Designing a small binder for a universal stress protein

How does a small protein grip the exposed edge of a beta sheet? At this site on a universal stress protein, backbone groups offer hydrogen bonds, greasy side chains lie beside them, and charged residues line the rim. A binder has to reconcile all three kinds of chemistry.

The target sequence: MLVYKNILIAVDGSSEAEWAFNKAVEVAKRNNATLSIINVIDTRSYASVEAYDRSISERATQFAESLLDGYKRVAQSRGVSNVDTLIEYGSPKTIIPKKIAQKLGADLIMCGSTGLNAVERFIIGSVSEAIVRHAECDVLVVRTETMPHNFQPEVATKELLEEHKQ

The starting design, a 69-residue minibinder: DDDDDDDLDSLRRRMPEILELIKEDKDPNDIITVGFKGTNRVLEFPPGDEEDVEKKFEDFLEDLIRRRR

Computed backbone of the complex, before any changes:
Amino acid sequence: MLVYKNILIAVDGSSEAEWAFNKAVEVAKRNNATLSIINVIDTRSYASVEAYDRSISERATQFAESLLDGYKRVAQSRGVSNVDTLIEYGSPKTIIPKKIAQKLGADLIMCGSTGLNAVERFIIGSVSEAIVRHAECDVLVVRTETMPHNFQPEVATKELLEEHKQ
Amino acid sequence: DDDDDDDLDSLRRRMPEILELIKEDKDPNDIITVGFKGTNRVLEFPPGDEEDVEKKFEDFLEDLIRRRR
């Protein structure tokens, strides 16, 4: 079924993001869609510090590059023909649903969130909630009540995350 | 309002893919929240097997129509 042509998936290296990414790969395959994988480095908290410590910004960018290379390789290995990656700087709440989704002509945005009580209206994370509220396309938030014990992240491996912390 | 009617027609055309995702791809542990273009509303599919996904979506559409009219 060929409904969505341009899918934007937001990732940050968490297990929750990778779980949602796995679903995005399947949707992209079924729709023969372009999958655009975005990581947004939130620079609002760094605005006054970035002028004094460029190494923090460079490490964040380097981590994002490594992370997105991994996501792209996994998506391609699973059969997604058209995979793009993007690093953006700014507020994820506006960058994703407004700036980038509109620029790319995204017809679906996908993201993960931490699982909470299903009956509460605000059970999704603040970034995911902002995406749902502000997007001019469909949004699919994928969460899991409990992460399966056998879930092994393929992109944000323990080794990669430990290297970044150093 | 012409924009409202176009949004609902467009939503009906996109529904089969979302239904397919819920019926075919959803893991029983998944919680899937769907926000649809132009509605400012969400439709949530909780953990476990869904009893009648089509009915849940049709009820959602009926609610959207009621609120707009």
């Amino acid at each position: 079924m060929l409904v969505y042509k341009n899918i934007l998936i937001a990732v940050d290296g968490s297990s929750e993001a990778e779980w949602a990414f796995n679903k995005a790969v399947e949707v992209a395959k079924r729709n023969n869609a372009t999958l655009s994988i975005i990581n947004v480095i939130d620079t609002r908290s760094y605005a006054s510090v970035e002028a004094y410590d460029r190494s923090i910004s460079e490490r964040a960018t380097q981590f994002a590059e490594s992370l997105l290379d991994g996501y792209k390789r996994v998506a391609q290995s699973r059969g997604v023909s058209n995979v793009d990656t993007l690093i953006e700087y700014g507020s994820p709440k506006t960058i994703i649903p407004k700036k980038i989704a509109q620029k790319l002509g995204a017809d679906l945005i996908m993201c993960g969130s931490t699982g909470l009580n299903a009956v509460e209206r605000f059970i999704i994370g603040s970034v995911s909630e902002a995406i749902v509220r502000h997007a001019e396309c469909d949004v699919l938030v994928v969460r899991t009540e409990t992460m399966p014990h056998n879930f092994q992240p393929e992109v944000a491996t323990k080794e990669l995350l430990e290297e970044h912390k150093q | 309002d012409d924009d409202d009617d176009d949004d609902l027609d467009s939503l009906r055309r996109r529904m089969p893919e979302i239904l397919e995702l819920i019926k075919e791809d959803k893991d029983p542990n998944d919680i899937i929240t769907v926000g649809f273009k132009g509605t400012n509303r969400v439709l949530e599919f909780p953990p476990g097997d869904e009893e009648d996904v089509e009915k849940k979506f049709e009820d959602f559409l009926e609610d959207l129509i009621r609120r707009r009219r």

Every structure and outcome here comes from a computer prediction, and none is a laboratory measurement.

At the start, the binder's first strand pairs with the target strand running from V139 to R143, while its first helix lies against the target's V3, Y4 and R30. Each candidate edits the binder and is compared with the running best.

1. What does V34D do in the binder's first strand? The predicted effect is strongly negative. V34 packs against the target's L140, whereas the aspartate version cannot be placed on the target with confidence. Burying a charge beside a leucine is probably costly, and aspartate also suits strands less well than valine.

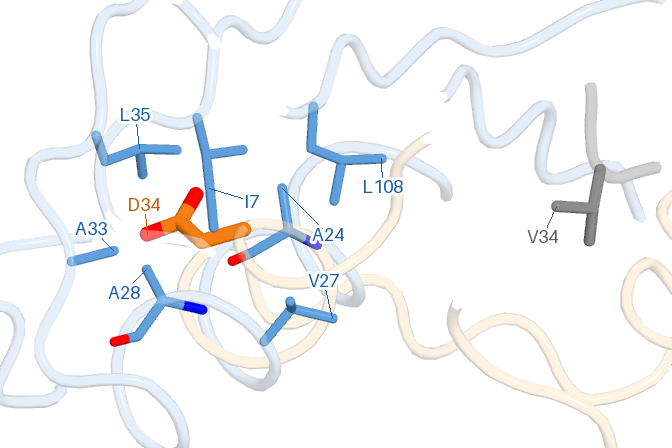
V34D overlaid on the earlier design's pose near target residues I7, V27 and L108, with the old side chain gray, the new one orange and the target's residues blue. Only one of the repeated predictions is pictured each time, with dashes for its possible hydrogen bonds; only those that persist from model to model count as bonds in the text.

2. How does I31A fare in the same strand? It ranks worse. Alanine keeps the backbone hydrogen bond to the target's R143 but gives up isoleucine's packing against R143 and E145. The binder's E44 also loses its salt bridge to R143. Even charged residues have hydrocarbon stems, and a methyl group seems too short to cover them.

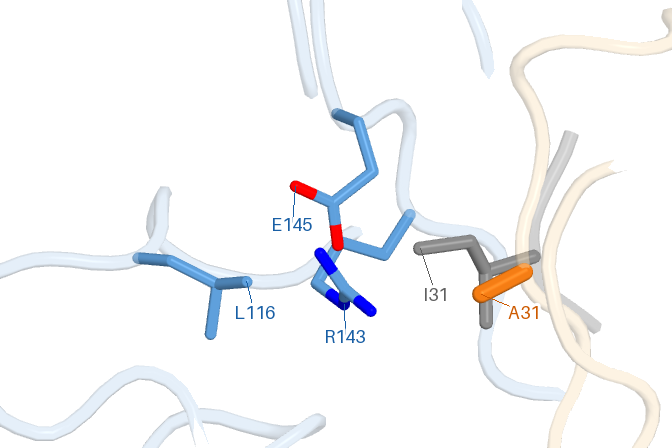
I31A with target residues L116, R143 and E145.

3. What comes of K26G/I31V/I32M/K37F? Predicted affinity is lower. The binder's V31, M32 and F37 all keep their predecessors' contacts. Its G26 loses a faint touch on the target's K23, and its T33 stops hydrogen bonding to the target's R143. These modest differences do not single out a cause.

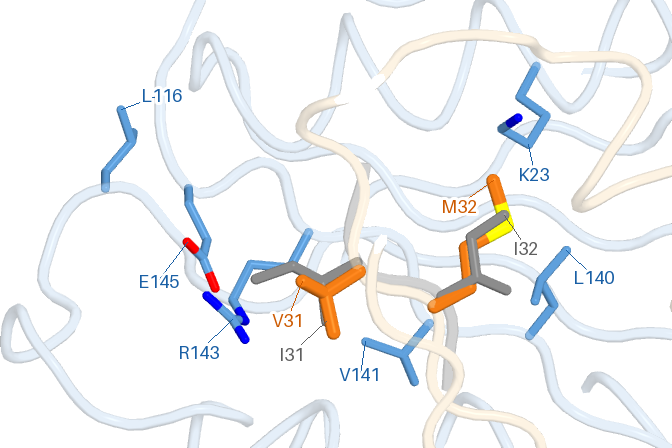
I31V and I32M with target residues K23, L140, R143 and E145.

4. What about R14I, in the first helix? This candidate scores below the running best. Arginine packs on the target's V3 and D138 and forms a salt bridge with D138; isoleucine rests on the target's L140 instead. The binder's S10 and R13 take up contacts with D138, but its D25 loses the target's K23 and R30. The helix appears to settle differently, and less favorably.

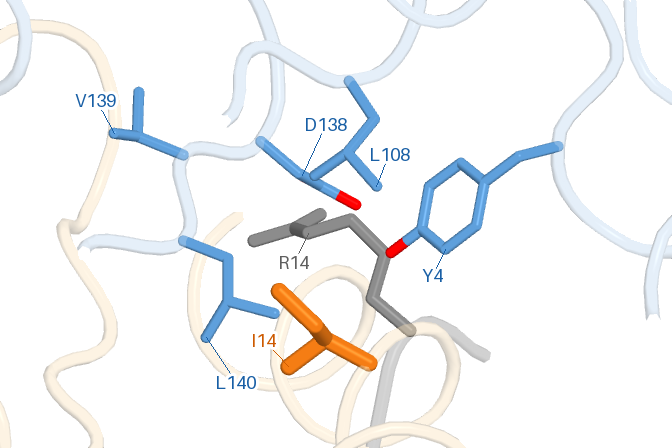
R14I, with the old binder overlaid on the new pose, near target residues Y4, D138 and L140.

5. Where does E44L, in the second strand, leave the design? It ranks about the same and is not kept. A salt bridge to the target's R143 gives way to packing on its F122. The binder's T33 also loses its bond to R143, while its D27 gains a salt bridge to the target's K23. The gains may offset the losses, or these bonds to R143 may be worth little.

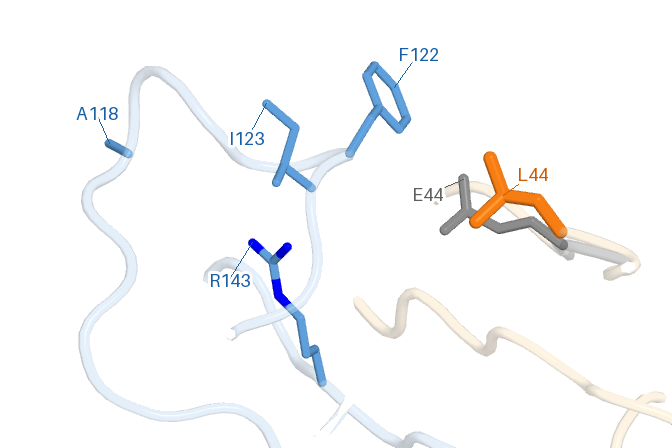
E44L with target residues F122, I123 and R143.

6. What happens with I32A, back in the first strand? The design is predicted to bind far worse. Isoleucine sits against the target's L140, while alanine only grazes L140 and V141, and the binder's T33 again lets go of the target's R143. The likely cost is a gap in the hydrophobic packing beside the paired strands.

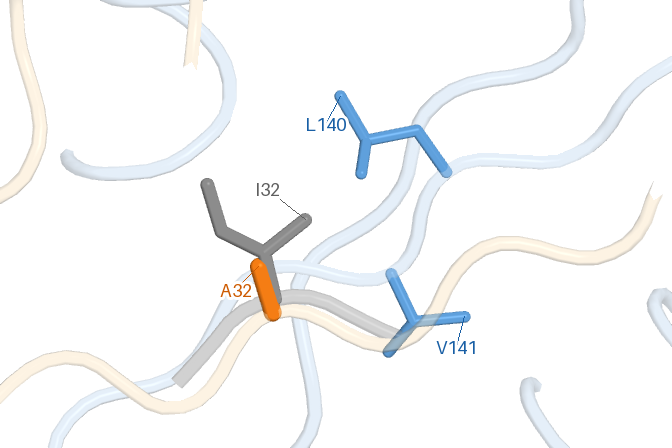
I32A with target residues L140 and V141.

7. How does E17T/I18V/I32L/P47G compare? The predicted effect is negative. In the binder's helix, T17 still touches the target's Y4 but lacks glutamate's contacts with V3, R30 and N31, and V18 hardly reaches Y4. The binder's G47 drops the target's E145, although its L32 keeps L140 and adds V142. Shorter helix side chains may loosen the fit, but no edit is isolated.

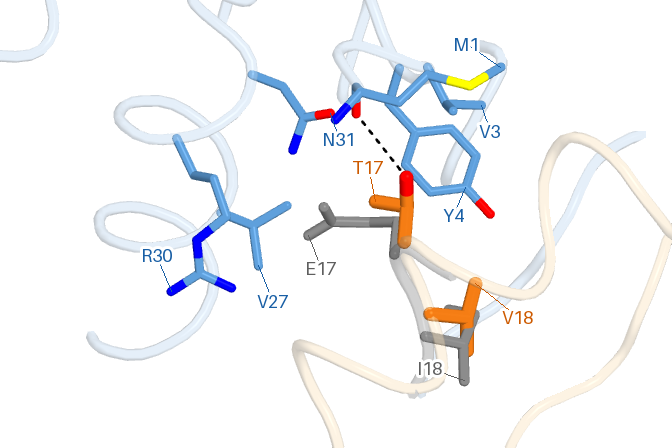
E17T and I18V with target residues V3, Y4, R30 and N31.

8. What is the result of D25W/D27V/I31G/K37F? It ranks worse. The binder's W25 trades a salt bridge with the target's R30 for packing on K23, V27 and L140 and a hydrogen bond to E26. Meanwhile the binder's V27 leaves the target's W19, its G31 keeps only the backbone bond, and its F37 behaves much as lysine does. Stripping position 31 could contribute, as I31A suggests.

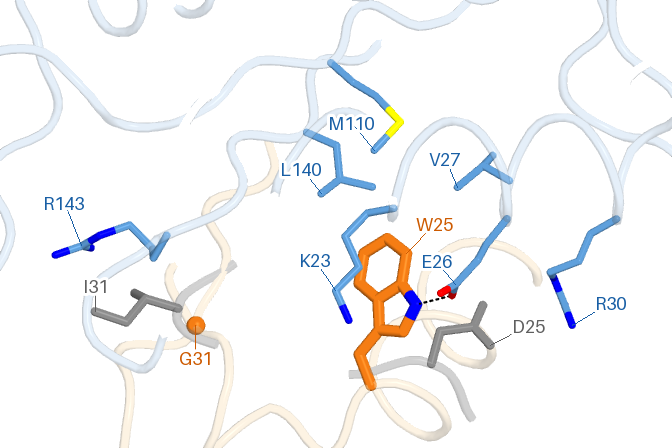
D25W and I31G with target residues K23, E26, V27, L140 and R143.

9. What does K26M do in the loop after the first helix? Predicted affinity is essentially unchanged, so the starting design remains the running best. Lysine just brushes the target's K23, whereas methionine packs against K23, L140 and V142. The added contacts look favorable and do not explain the flat result.

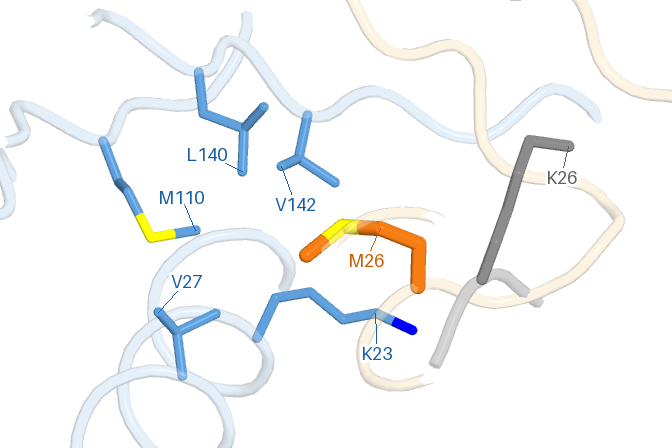
K26M with target residues K23, L140 and V142.

10. How about E17S/I31V/F36Q/E44A? This set scores far below the running best, with no reliable placement on the target. It removes the binder's E17, which links to the target's R30 and N31, and its E44, which pairs with R143. It also trims strand residue 31 and makes loop residue 36 polar. Any of these, or their sum, could be responsible.

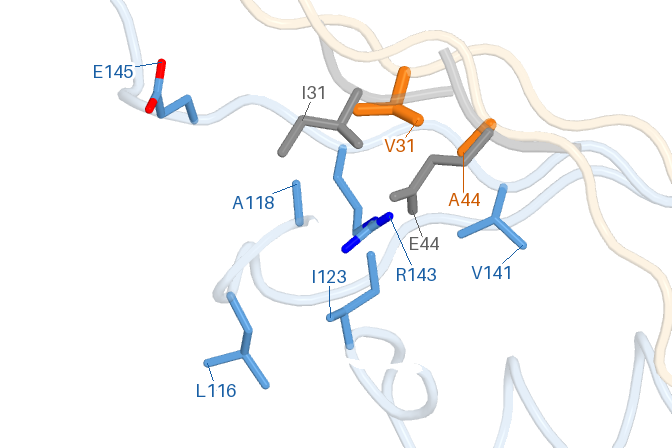
I31V and E44A overlaid on the earlier design's pose, near target residues V141, R143 and E145.

11. What follows from D30E, at the start of the first strand? Predicted affinity is higher, and this becomes the running best. Glutamate keeps aspartate's hydrogen bond and packing with the target's W19 and its salt bridge to K23, and adds packing on V142. The binder's N29 gains hydrogen bonds to the target's T146 and its I31 reaches F122, though its I32 eases off L140. One extra methylene plausibly supplies reach without sacrificing charge.

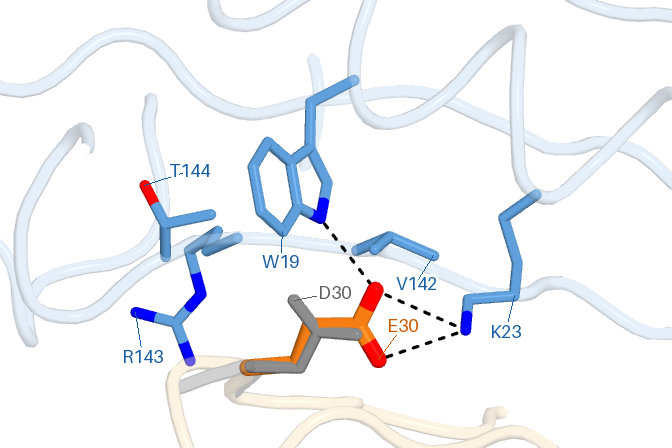
D30E with target residues W19, K23 and V142.

12. What difference does L21I make in the first helix? The ranking hardly moves, and the edit is set aside. Leucine now only skims the target's K23, V27, R30 and L140, while isoleucine packs on V27 and L140. The two isomers seem about equally suited to this greasy patch.

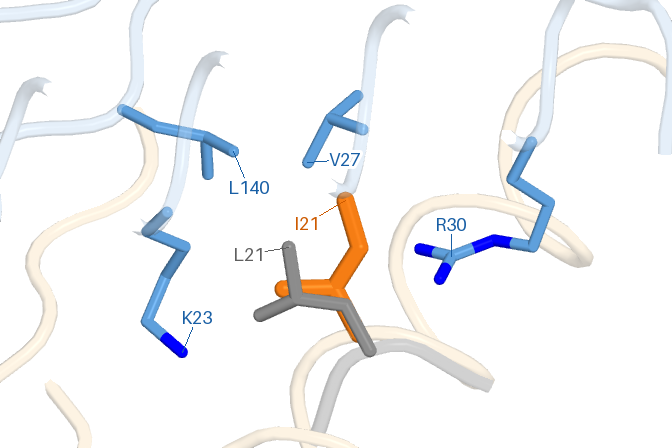
L21I with target residues K23, V27, R30 and L140.

13. How does L21I/D25E/T33I/G35R perform? It is predicted to bind better, and all four edits join D30E in the running best. The binder's R35 keeps its strand pairing with the target's V139, packs on V132, and hydrogen bonds to the backbone of V132, A135 and C137. Arginine suits such a site because it can donate to several carbonyls at once. The binder's I33 swaps a hydrogen bond to the target's R143 for packing on V141, its I21 touches V27, and its E25 preserves aspartate's contacts. The salt bridge from binder E44 disappears. The strand edits are plausible contributors, but neither is tested alone.

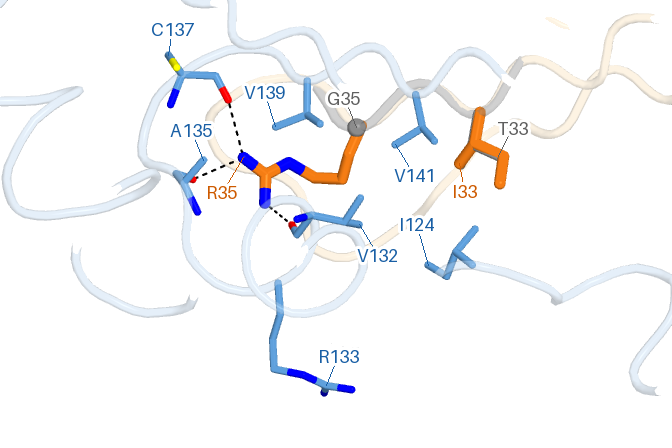
G35R and T33I with target residues V132, A135, C137, V139 and V141.

14. What does E17P/E20T/K26E/I31H bring? It ranks far worse, and the prediction finds no convincing arrangement of the pair. The edits remove the binder's E17 and E20, both of which meet the target's R30, reverse a loop charge, and put a polar ring at strand position 31. Proline may also distort the helix, since it lacks a backbone amide hydrogen. The blame cannot be divided.

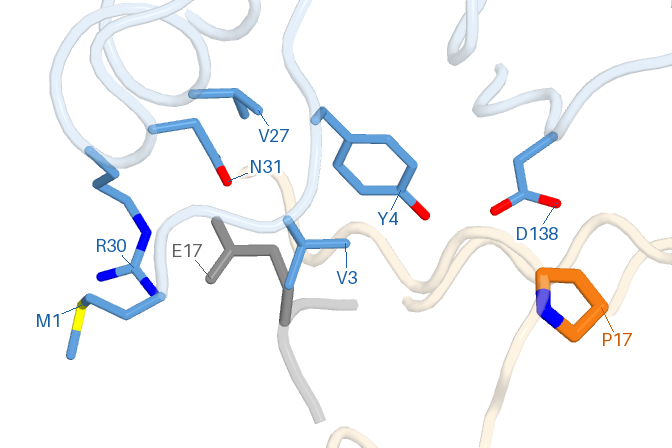
E17P overlaid on the earlier design's pose, near target residues V3, Y4, R30 and N31.

15. What is the effect of F36V, in the loop after the first strand? Predicted affinity is lower. Both side chains only graze the target's D138, so the differences lie elsewhere. The binder's I18 loses the target's Y4 and its E25 loses K23 and R30, despite new contacts from binder residues I21 and E24. Phenylalanine may help hold the binder's own helix in position.

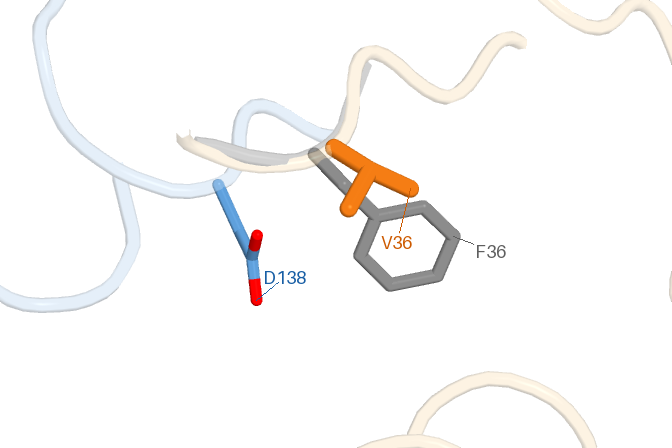
F36V with target residue D138.

16. And D59E, in the second helix? It scores level with the running best and is not adopted. Neither acid makes lasting contact with the target, so an extra methylene presumably has little to act on.

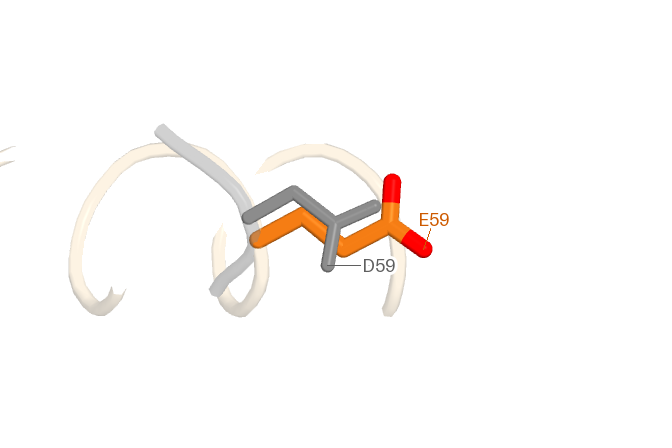
D59E, with no target residue close enough to be drawn.

The overall best is candidate 13, carrying L21I/D25E/D30E/T33I/G35R. It ranks far better than the start, and its interface is predicted with confidence.

The final sequence: DDDDDDDLDSLRRRMPEILEIIKEEKDPNEIIIVRFKGTNRVLEFPPGDEEDVEKKFEDFLEDLIRRRR

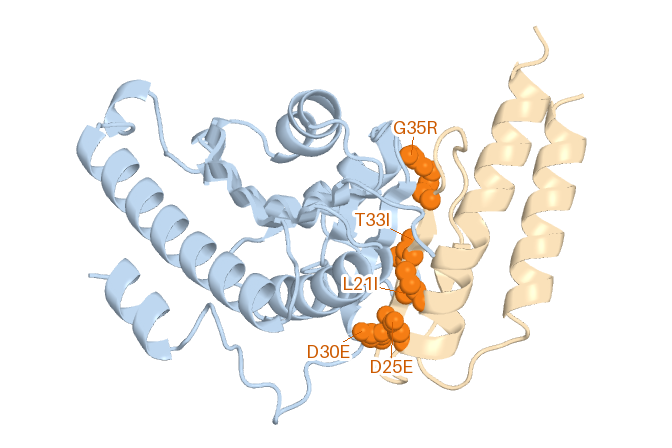
The whole final complex, with the target pale blue, the binder pale orange and side chains that differ from the start shown as orange spheres.

For this target, the predictions favor a binder strand paired along the target's V139 to R143 and furnished with substantial hydrophobic side chains. Isoleucine at binder position 31 covers the stems of the target's R143 and E145, while isoleucine at 32 and valine at 34 suit the surface around its L140. At one end of the strand, glutamate at binder position 30 meets the target's W19 and K23. Further along, isoleucine at 33 and arginine at 35 are favored as part of a group, the arginine engaging the target's backbone around A135.

In the binder's helix, the predictions favor arginine at 14 opposite the target's D138. The best design also keeps acids at 17 and 25 facing the target's R30, though neither is tested alone. The changes to avoid are a charge like aspartate at binder position 34, alanine at 31 or 32, and shrinking F36 to valine, even though it scarcely meets the target. Extra contacts alone, as with K26M, need not raise predicted affinity.